The target is a Fic family protein from Pseudomonadota.

Target sequence: MDFSSPLRRCAAAPQIPRLLDVFERDCLAKYMPCRPDLDENLIRAIAVTHVEFILIHPFREGNGRLSRLLADVMAVQAGYVPLDYSSWERNKEAYFAAINQGLNCNYEPMEYWVRQALWT

Starting antibody Fv, with each chain numbered sequentially: VH: QVQLVQSGAEVKKPGSSVKVSCKASGGSFSNSIISWVRQAPGQGLEWMGGILTLSGITNYAQKFQGRVTITADESTSTAYMELSSLRSEDTAVYYCARKQRGNKDDEDDDEVPKGIWGQGTTVTVSS VL: QSALTQPASVSASPGQSITISCTGTSSDILFMELVSWYQQHPGKAPKLLIFDNSIRPSGVSHRFSGSKSGNTASLTISGLQAEDEADYYCSSLGASGHRVFGTGTKVTVL

Here is the predicted structure of the unmutated complex.
């Protein structure tokens, strides 16, 4: 399921290359590889990375699947297991609200959903 | 069909340790979260911690940090909870509970019921 | 220590409906997004009644319903029966990722 579809905000196509450069610098280079010594911040790293990728929305389709694949890679690199997204699917409205909170750099709501996917 | 079977009741002296086992029967242990919850006589439920069975990563309640060790052995489908430096207030029934995650060897679709609990293990700490 | 607050006891006659509240403290309000409810008869392990605030697992009676408004979750038992006499607990993940149980409610059927 592409969780990014109901979102009304996508980056304009000309901005995408620059936004991906910022994303690589500020998320991927900062948080990855997710090593066990990053465990205290893993949930934050996944939440920020997941939200920022979705907000960029760089592809016509598959952005939700790619963002979840990236989250799973981060969890496994840190020694965890792939996330269980079933609670996100059952609670889509709150999940999308958590994505939108990233517009104000508030990642705490998404951290909650990452914790649910990891530990419940 | 799927069950969690815990080890039998134990009587312990203060200062000793106890190790309770929790075996999944019916082949549903892999990629699970096993949680340990205790209940003192006449008291409510108290979460002690949990383990991701595939990776072995644990999360412990602060109250038990330093005294509790939770482990899992995928080869025997068994989780363990060990509580050290026992005191009389550790007298309780200790439960394990399991949530199955993600990819399942049954593969068909249908889900193992969520929230499966063991029968409980009574630990009595008395001098 | 953070806890989800429940009334200590609730009683009603057979056939009536009761509602049990579960409220997070101010420091833990953010983890009240998804709540589970458990039923426990004396001497037995808890049984899951509700997860994700309002979803019943298969095999759980439709007499049990859950809801959430703000930082308060509620379990409603309609058509109260003698076998509903038990202890009831709410639960959720706390802000630190630790699971928290409510204080528990003893339901008595008069």
């Amino acid at each position: 399921m592409d969780f990014s579809s109901p979102l009304r905000r996508c980056a304009a196509a000309p901005q995408i290359p620059r936004l991906l450069d910022v994303f690589e610098r500020d998320c991927l280079a900062k948080y990855m590889p997710c090593r066990p010594d990053l465990d205290e911040n893993l949930i934050r790293a996944i939440a920020v990375t997941h939200v920022e990728f979705i907000l960029i929305h760089p592809f016509r389709e598959g952005n939700g699947r790619l963002s979840r694949l990236l989250a799973d890679v981060m969890a496994v690199q840190a020694g965890y297991v792939p996330l269980d997204y079933s609670s996100w699917e059952r609670n889509k409205e709150a999940y999308f609200a958590a994505i939108n909170q990233g517009l104000n750099c508030n990642y705490e709501p998404m951290e909650y959903w990452v914790r649910q996917a990891l530990w419940t | 069909q799927v069950q969690l079977v815990q080890s039998g009741a134990e009587v312990k002296k203060p200062g000793s340790s106890v190790k309770v086992s929790c075996k999944a029967s019916g082949g549903s242990f892999s990629n699970s979260i096993i949680s340990w919850v205790r209940q003192a006589p006449g008291q409510g439920l108290e979460w002690m911690g949990g383990i991701l069975t595939l990776s072995g990563i644990t999360n412990y309640a602060q109250k038990f940090q330093g005294r509790v060790t939770i482990t899992a052995d995928e080869s025997t489908s068994t989780a363990y909870m060990e509580l050290s430096s026992l005191r009389s207030e550790d007298t309780a029934v200790y439960y394990c509970a399991r949530k199955q995650r993600g990819n399942k060897d049954d593969e068909d679709d249908d889900e193992v019921p969520k929230g499966i609990w063991g029968q409980g293990t009574t630990v009595t700490v008395s001098s | 220590q953070s806890a989800l607050t429940q009334p200590a006891s609730v009683s009603a006659s057979p056939g009536q409906s009761i509602t049990i509240s579960c409220t997070g403290t101010s420091s833990d309000i953010l983890f009240m997004e998804l709540v589970s409810w458990y039923q426990q008869h004396p001497g037995k392990a808890p049984k899951l009644l509700i997860f994700d605030n309002s979803i019943r697992p298969s095999g759980v009676s439709h007499r049990f319903s859950g809801s959430k408004s703000g930082n308060t979750a509620s379990l409603t038992i309609s058509g109260l029966q003698a076998e509903d006499e038990a202890d009831y607990y709410c639960s959720s993940l706390g802000a630190s990722g630790h699971r928290v149980f409510g204080t528990g409610t003893k339901v008595t059927v008069l």

Nothing here was tested in a lab: the structures and all effects on binding are computed predictions.

## Step 1: VH K104M

VH Lys104, in CDR-H3, has no steady contact with the target. What happens when it becomes methionine?

Prediction: The effect is negative, and the binder no longer has a reliable pose. Methionine removes a positive charge, but no lost contact explains the result.

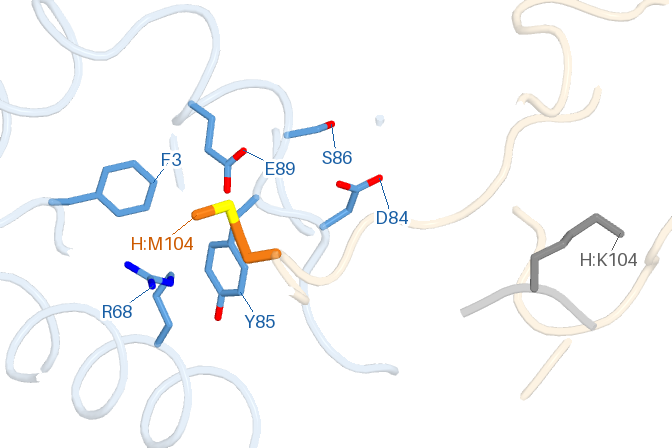
VH K104M overlaid on the earlier pose near target Arg68, Asp84 and Glu89, with the old side chain gray, the new one orange and target residues blue. Dashes in these pictures mark polar contacts in a single prediction; the text follows the consensus of the predictions, so the two can differ.

## Step 2: VH Q100E

VH Gln100, in the same loop, also lacks a stable target contact. How does glutamate compare?

Prediction: A loss, with the pose uncertain. Added negative charge may disturb a loop already rich in acidic residues.

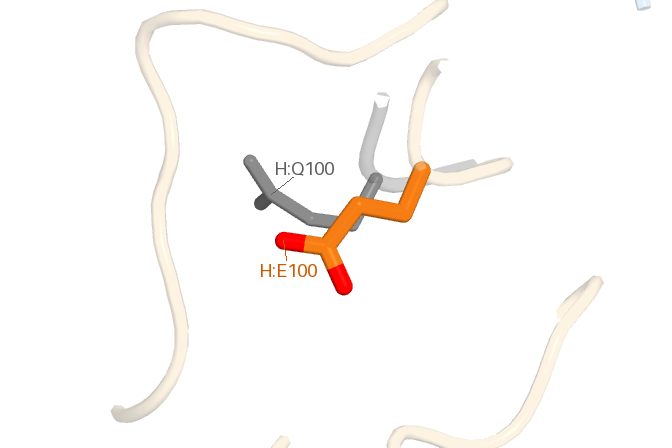
VH Q100E overlaid on the earlier pose, with no target residue close enough to draw.

## Step 3: VH K99H and VL L30Y

VH Lys99 lies against target Thr120 and hydrogen-bonds to its backbone, while VL Leu30 in CDR-L1 grazes target Glu108 and Tyr112. What do histidine and tyrosine do together?

Prediction: The pair brings a loss and no dependable pose. Histidine may fall short of Thr120, or tyrosine may crowd its neighbors; their effects cannot be separated.

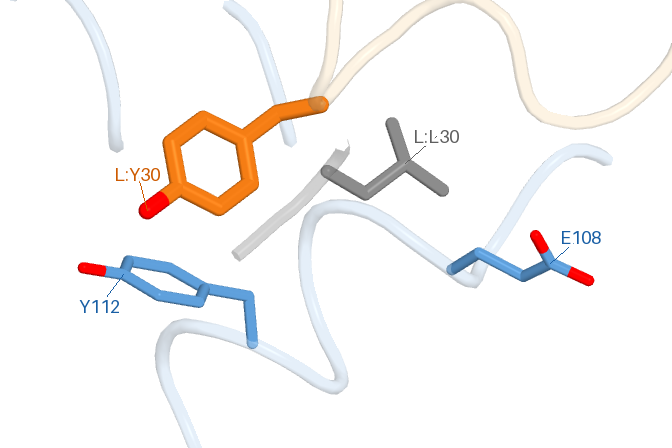
VL L30Y beside target Glu108 and Tyr112.

## Step 4: VH L52I

VH Leu52, in CDR-H2, rests against target Tyr80 and Trp119. What does its isomer, isoleucine, change?

Prediction: The effect is negative, leaving the binder's placement unclear. Isoleucine is similarly hydrophobic but branches nearer the backbone, so shape probably matters against these rings.

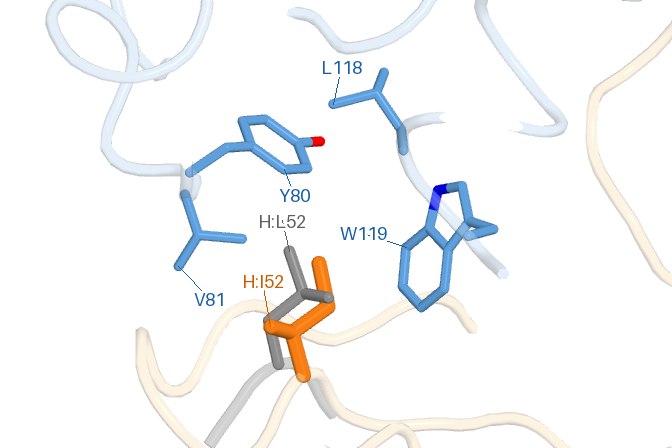
VH L52I among target Tyr80, Val81, Leu118 and Trp119.

## Step 5: VH K99T

What if VH Lys99, with its hydrogen bond to target Thr120, changes alone, to threonine?

Prediction: A loss, without a settled pose. Threonine, like histidine, lacks lysine's reach and dependable positive charge, either of which may be needed here.

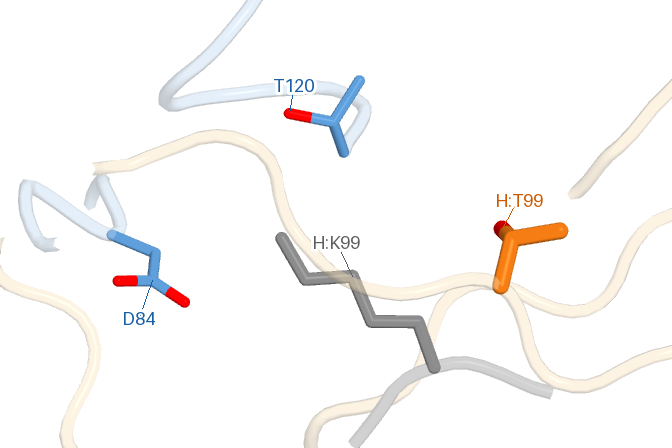
VH K99T overlaid on the earlier pose near target Asp84 and Thr120.

## Step 6: VH S55Y

VH Ser55, in CDR-H2, sits against target Tyr80. How does a tyrosine fare there?

Prediction: The substitution has a negative effect, and no convincing complex emerges. Aromatic rings can stack, but this spot may have room for little more than serine.

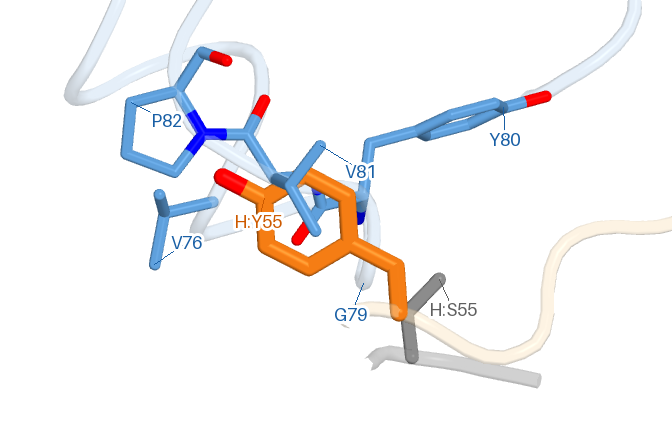
VH S55Y overlaid on the earlier pose near target Gly79, Tyr80 and Val81.

## Step 7: VL F31W

VL Phe31, in CDR-L1, makes no lasting contact with the target. What comes of swapping it for tryptophan?

Prediction: A gain, and this becomes the working design. Trp31 just brushes target Glu108, while the backbone hydrogen bond from VL Ala95 to target Arg115 disappears. The larger ring may steady its loop, but the contacts do not explain the gain.

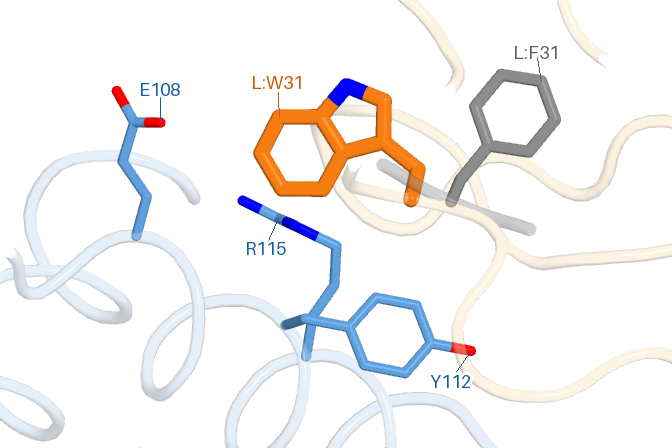
VL F31W near target Glu108, Tyr112 and Arg115.

## Step 8: VH K104M

VH Lys104 still has no regular partner on the target. How does methionine fare with VL Trp31 in place?

Prediction: The loss is large, and the pose is again unreliable. The same direction in both backgrounds suggests an indirect role for lysine, perhaps in balancing the acidic CDR-H3.

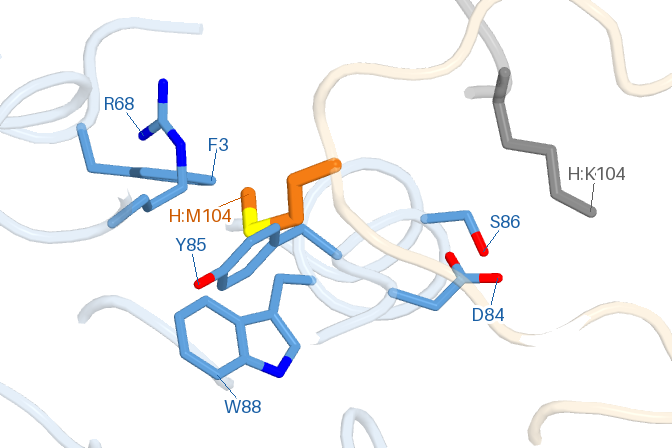
VH K104M overlaid on the earlier pose near target Arg68, Asp84 and Trp88.

## Step 9: VH S55I

What happens if VH Ser55, touching target Tyr80, becomes isoleucine?

Prediction: The effect is strongly negative, with no clear placement on the target. Isoleucine, like tyrosine, outgrows serine, which fits the idea of a cramped site.

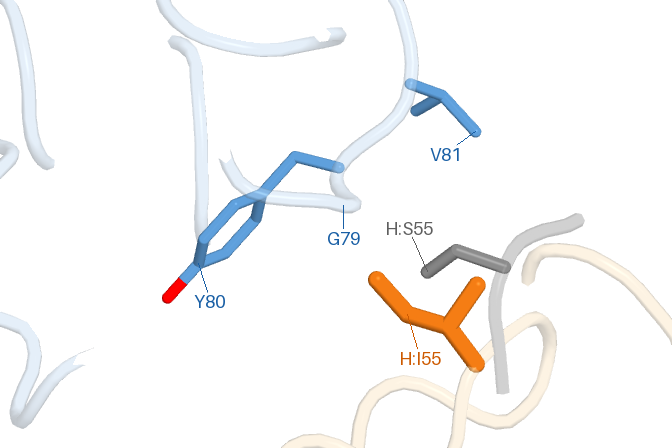
VH S55I beside target Gly79, Tyr80 and Val81.

## Step 10: VH L52W

VH Leu52 contacts target Tyr80 and Trp119. What does tryptophan do in its place?

Prediction: A large loss follows, and the pose is in doubt. With both an isomer and a bigger ring losing, the site seems to want leucine's particular shape.

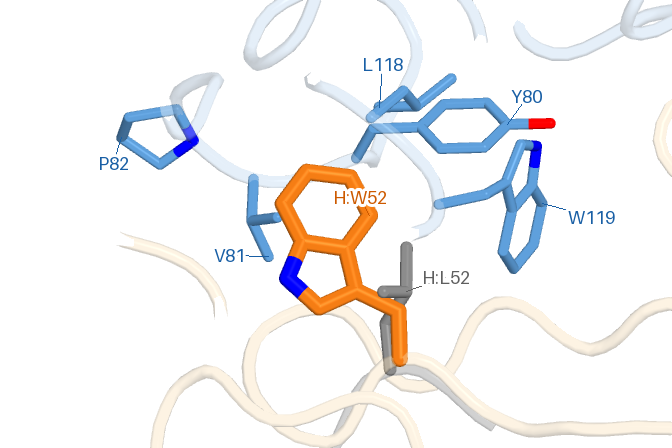
VH L52W overlaid on the earlier pose near target Tyr80, Val81 and Trp119.

## Step 11: VH S55D

How does aspartate compare with VH Ser55 against target Tyr80?

Prediction: The effect is negative, and the complex is poorly defined. Aspartate is only modestly larger, but its charge may also be costly to shield from water here.

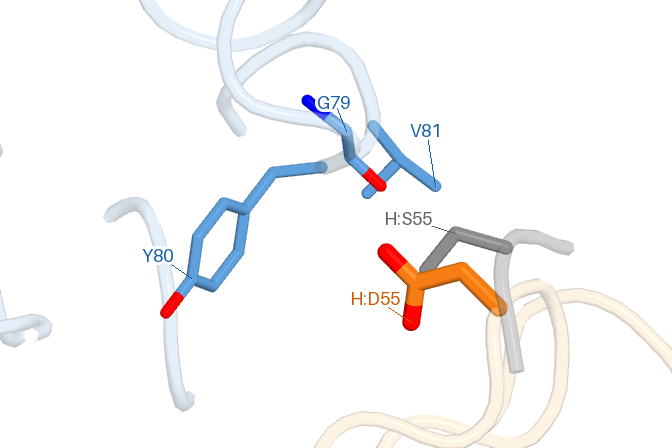
VH S55D beside target Gly79, Tyr80 and Val81.

## Step 12: VL I55R

VL Ile55, in CDR-L2, lightly touches target Arg90. What follows from making it arginine?

Prediction: A large loss, with no trustworthy pose. The like charges probably repel, and the new arginine could compete for VL Asp52, which forms a salt bridge with Arg90.

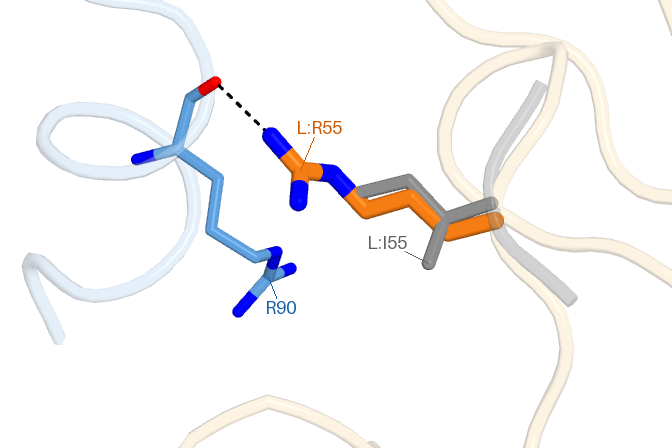
VL I55R beside target Arg90.

## Step 13: VH I57R

VH Ile57, in CDR-H2, lies against target Gly79, Tyr80 and Trp119. What does arginine do here?

Prediction: The effect is positive, so Arg57 joins Trp31 in the working design. It hydrogen-bonds to the backbone of target Ala78 and Gly79 while staying against Tyr80. Where a helix gives way to a loop, exposed carbonyls suit a long, positively charged donor. These bonds probably outweigh the contacts lost between VH Ile33 and target Thr120, and between VH Leu52 and Tyr80.

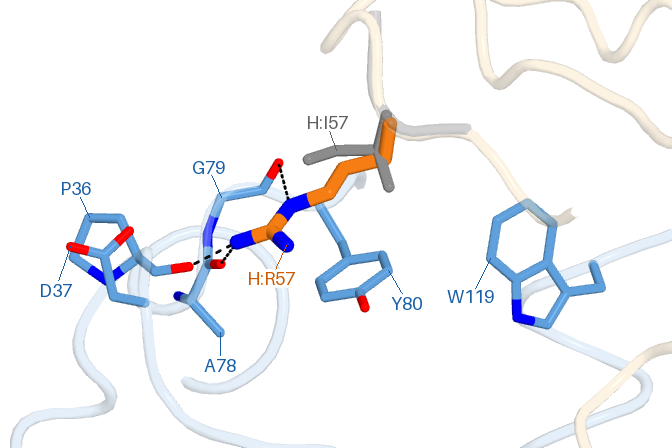
VH I57R near target Ala78, Gly79, Tyr80 and Trp119.

## Step 14: VL L34D

VL Leu34, in CDR-L1, nestles against target Trp113 and Gln116, and its backbone hydrogen-bonds to target Tyr112. What is the effect of aspartate?

Prediction: Strongly negative, with the binder's position unresolved. Aspartate likely trades hydrophobic packing for a buried charge on this aromatic stretch of helix.

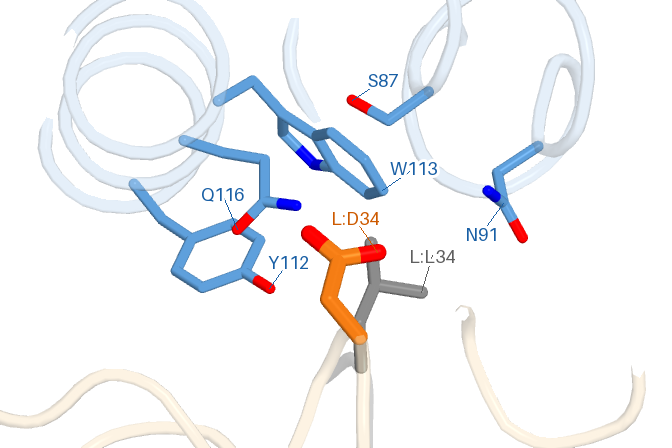
VL L34D overlaid on the earlier pose near target Tyr112, Trp113 and Gln116.

## Step 15: VH E111N and VL S96Y

VH Glu111 in CDR-H3 has no steady target contact, and VL Ser96 in CDR-L3 skims target Arg115. How do asparagine and tyrosine fare together?

Prediction: The pair gives a gain, and both enter the working design. Tyr96 reaches target Glu40 and lies against it, while Asn111 still has no partner. The added contact surface may help, as may a less acidic CDR-H3, but neither substitution was tried alone.

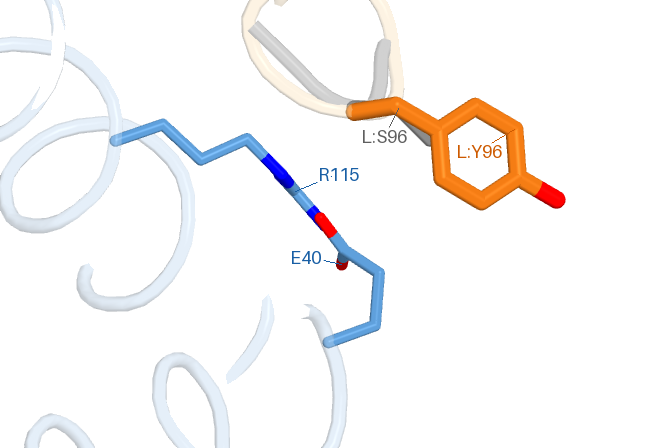
VL S96Y with target Glu40 and Arg115.

## Step 16: VH R101T and VL G94R

VH Arg101 in CDR-H3 hydrogen-bonds to the backbone of target Pro82, Ala117, Leu118 and Thr120, while VL Gly94 in CDR-L3 grazes target Arg115. What do threonine and arginine do in their respective places?

Prediction: The combined loss is large, and no reliable pose remains. Threonine could hardly span arginine's network, and Arg94 would bring bulk and like charge near Arg115. Either or both may be responsible.

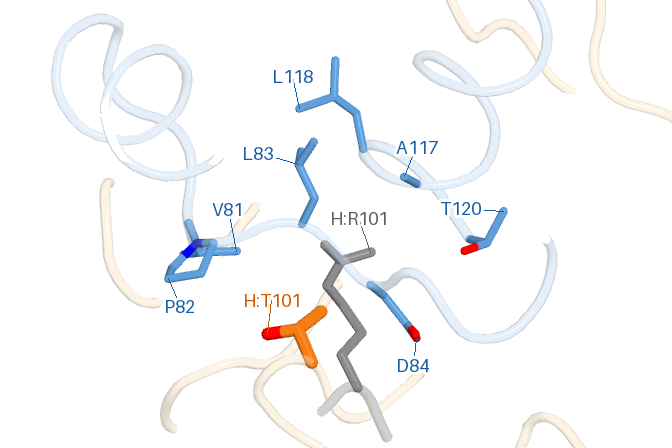
VH R101T near target Pro82, Ala117, Leu118 and Thr120.

## Step 17: VH S55D

VH Ser55 still touches target Tyr80. How does aspartate fare now that VH Arg57 is nearby?

Prediction: A large loss, again with an uncertain pose. The nearby positive charge does not rescue it. Every replacement tried here is larger than serine, so limited room is the simplest inference.

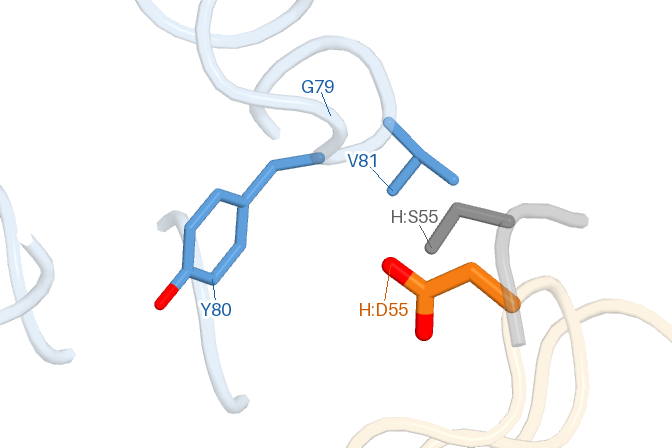
VH S55D beside target Gly79, Tyr80 and Val81.

## The final design

The best design comes from step 15 and carries VH I57R, VH E111N, VL F31W and VL S96Y. It shows a large predicted gain over the start, with a confidently modelled interface.

Final sequence: VH: QVQLVQSGAEVKKPGSSVKVSCKASGGSFSNSIISWVRQAPGQGLEWMGGILTLSGRTNYAQKFQGRVTITADESTSTAYMELSSLRSEDTAVYYCARKQRGNKDDEDDDNVPKGIWGQGTTVTVSS VL: QSALTQPASVSASPGQSITISCTGTSSDILWMELVSWYQQHPGKAPKLLIFDNSIRPSGVSHRFSGSKSGNTASLTISGLQAEDEADYYCSSLGAYGHRVFGTGTKVTVL

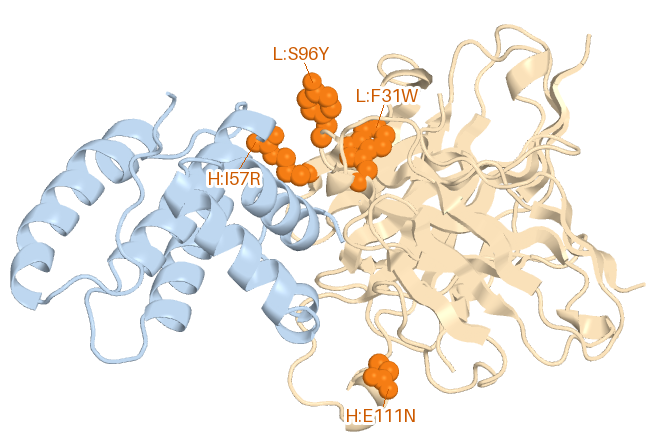
The final complex, with the target pale blue, the binder pale orange and the side chains that differ from the start as orange spheres.

## What this target wants

The predictions favor long, positively charged side chains that reach the target's backbone. VH Arg101 bonds to Pro82, Ala117, Leu118 and Thr120, and VH Arg57 keeps its bond to Ala78 in the final model. Lysine is preferred at VH 99, against Thr120.

Around target Tyr80, Val81 and Trp119, they favor a close fit, with leucine at VH 52 and a small serine at VH 55. On the helix bearing target Tyr112, Trp113 and Gln116, VL Leu34 supplies hydrophobic packing, supported by VL Leu30 and Leu93. Target Arg90 pairs with the acidic VL Asp52. At the edges, tryptophan is favored at VL 31, as is VL Tyr96 against target Glu40, at least alongside VH Asn111.

The predictions argue against enlarging VH Ser55, reshaping VH Leu52, making VL 34 acidic or placing arginine beside target Arg90. They also favor keeping VH Gln100 and Lys104, even though neither holds a steady contact with the target.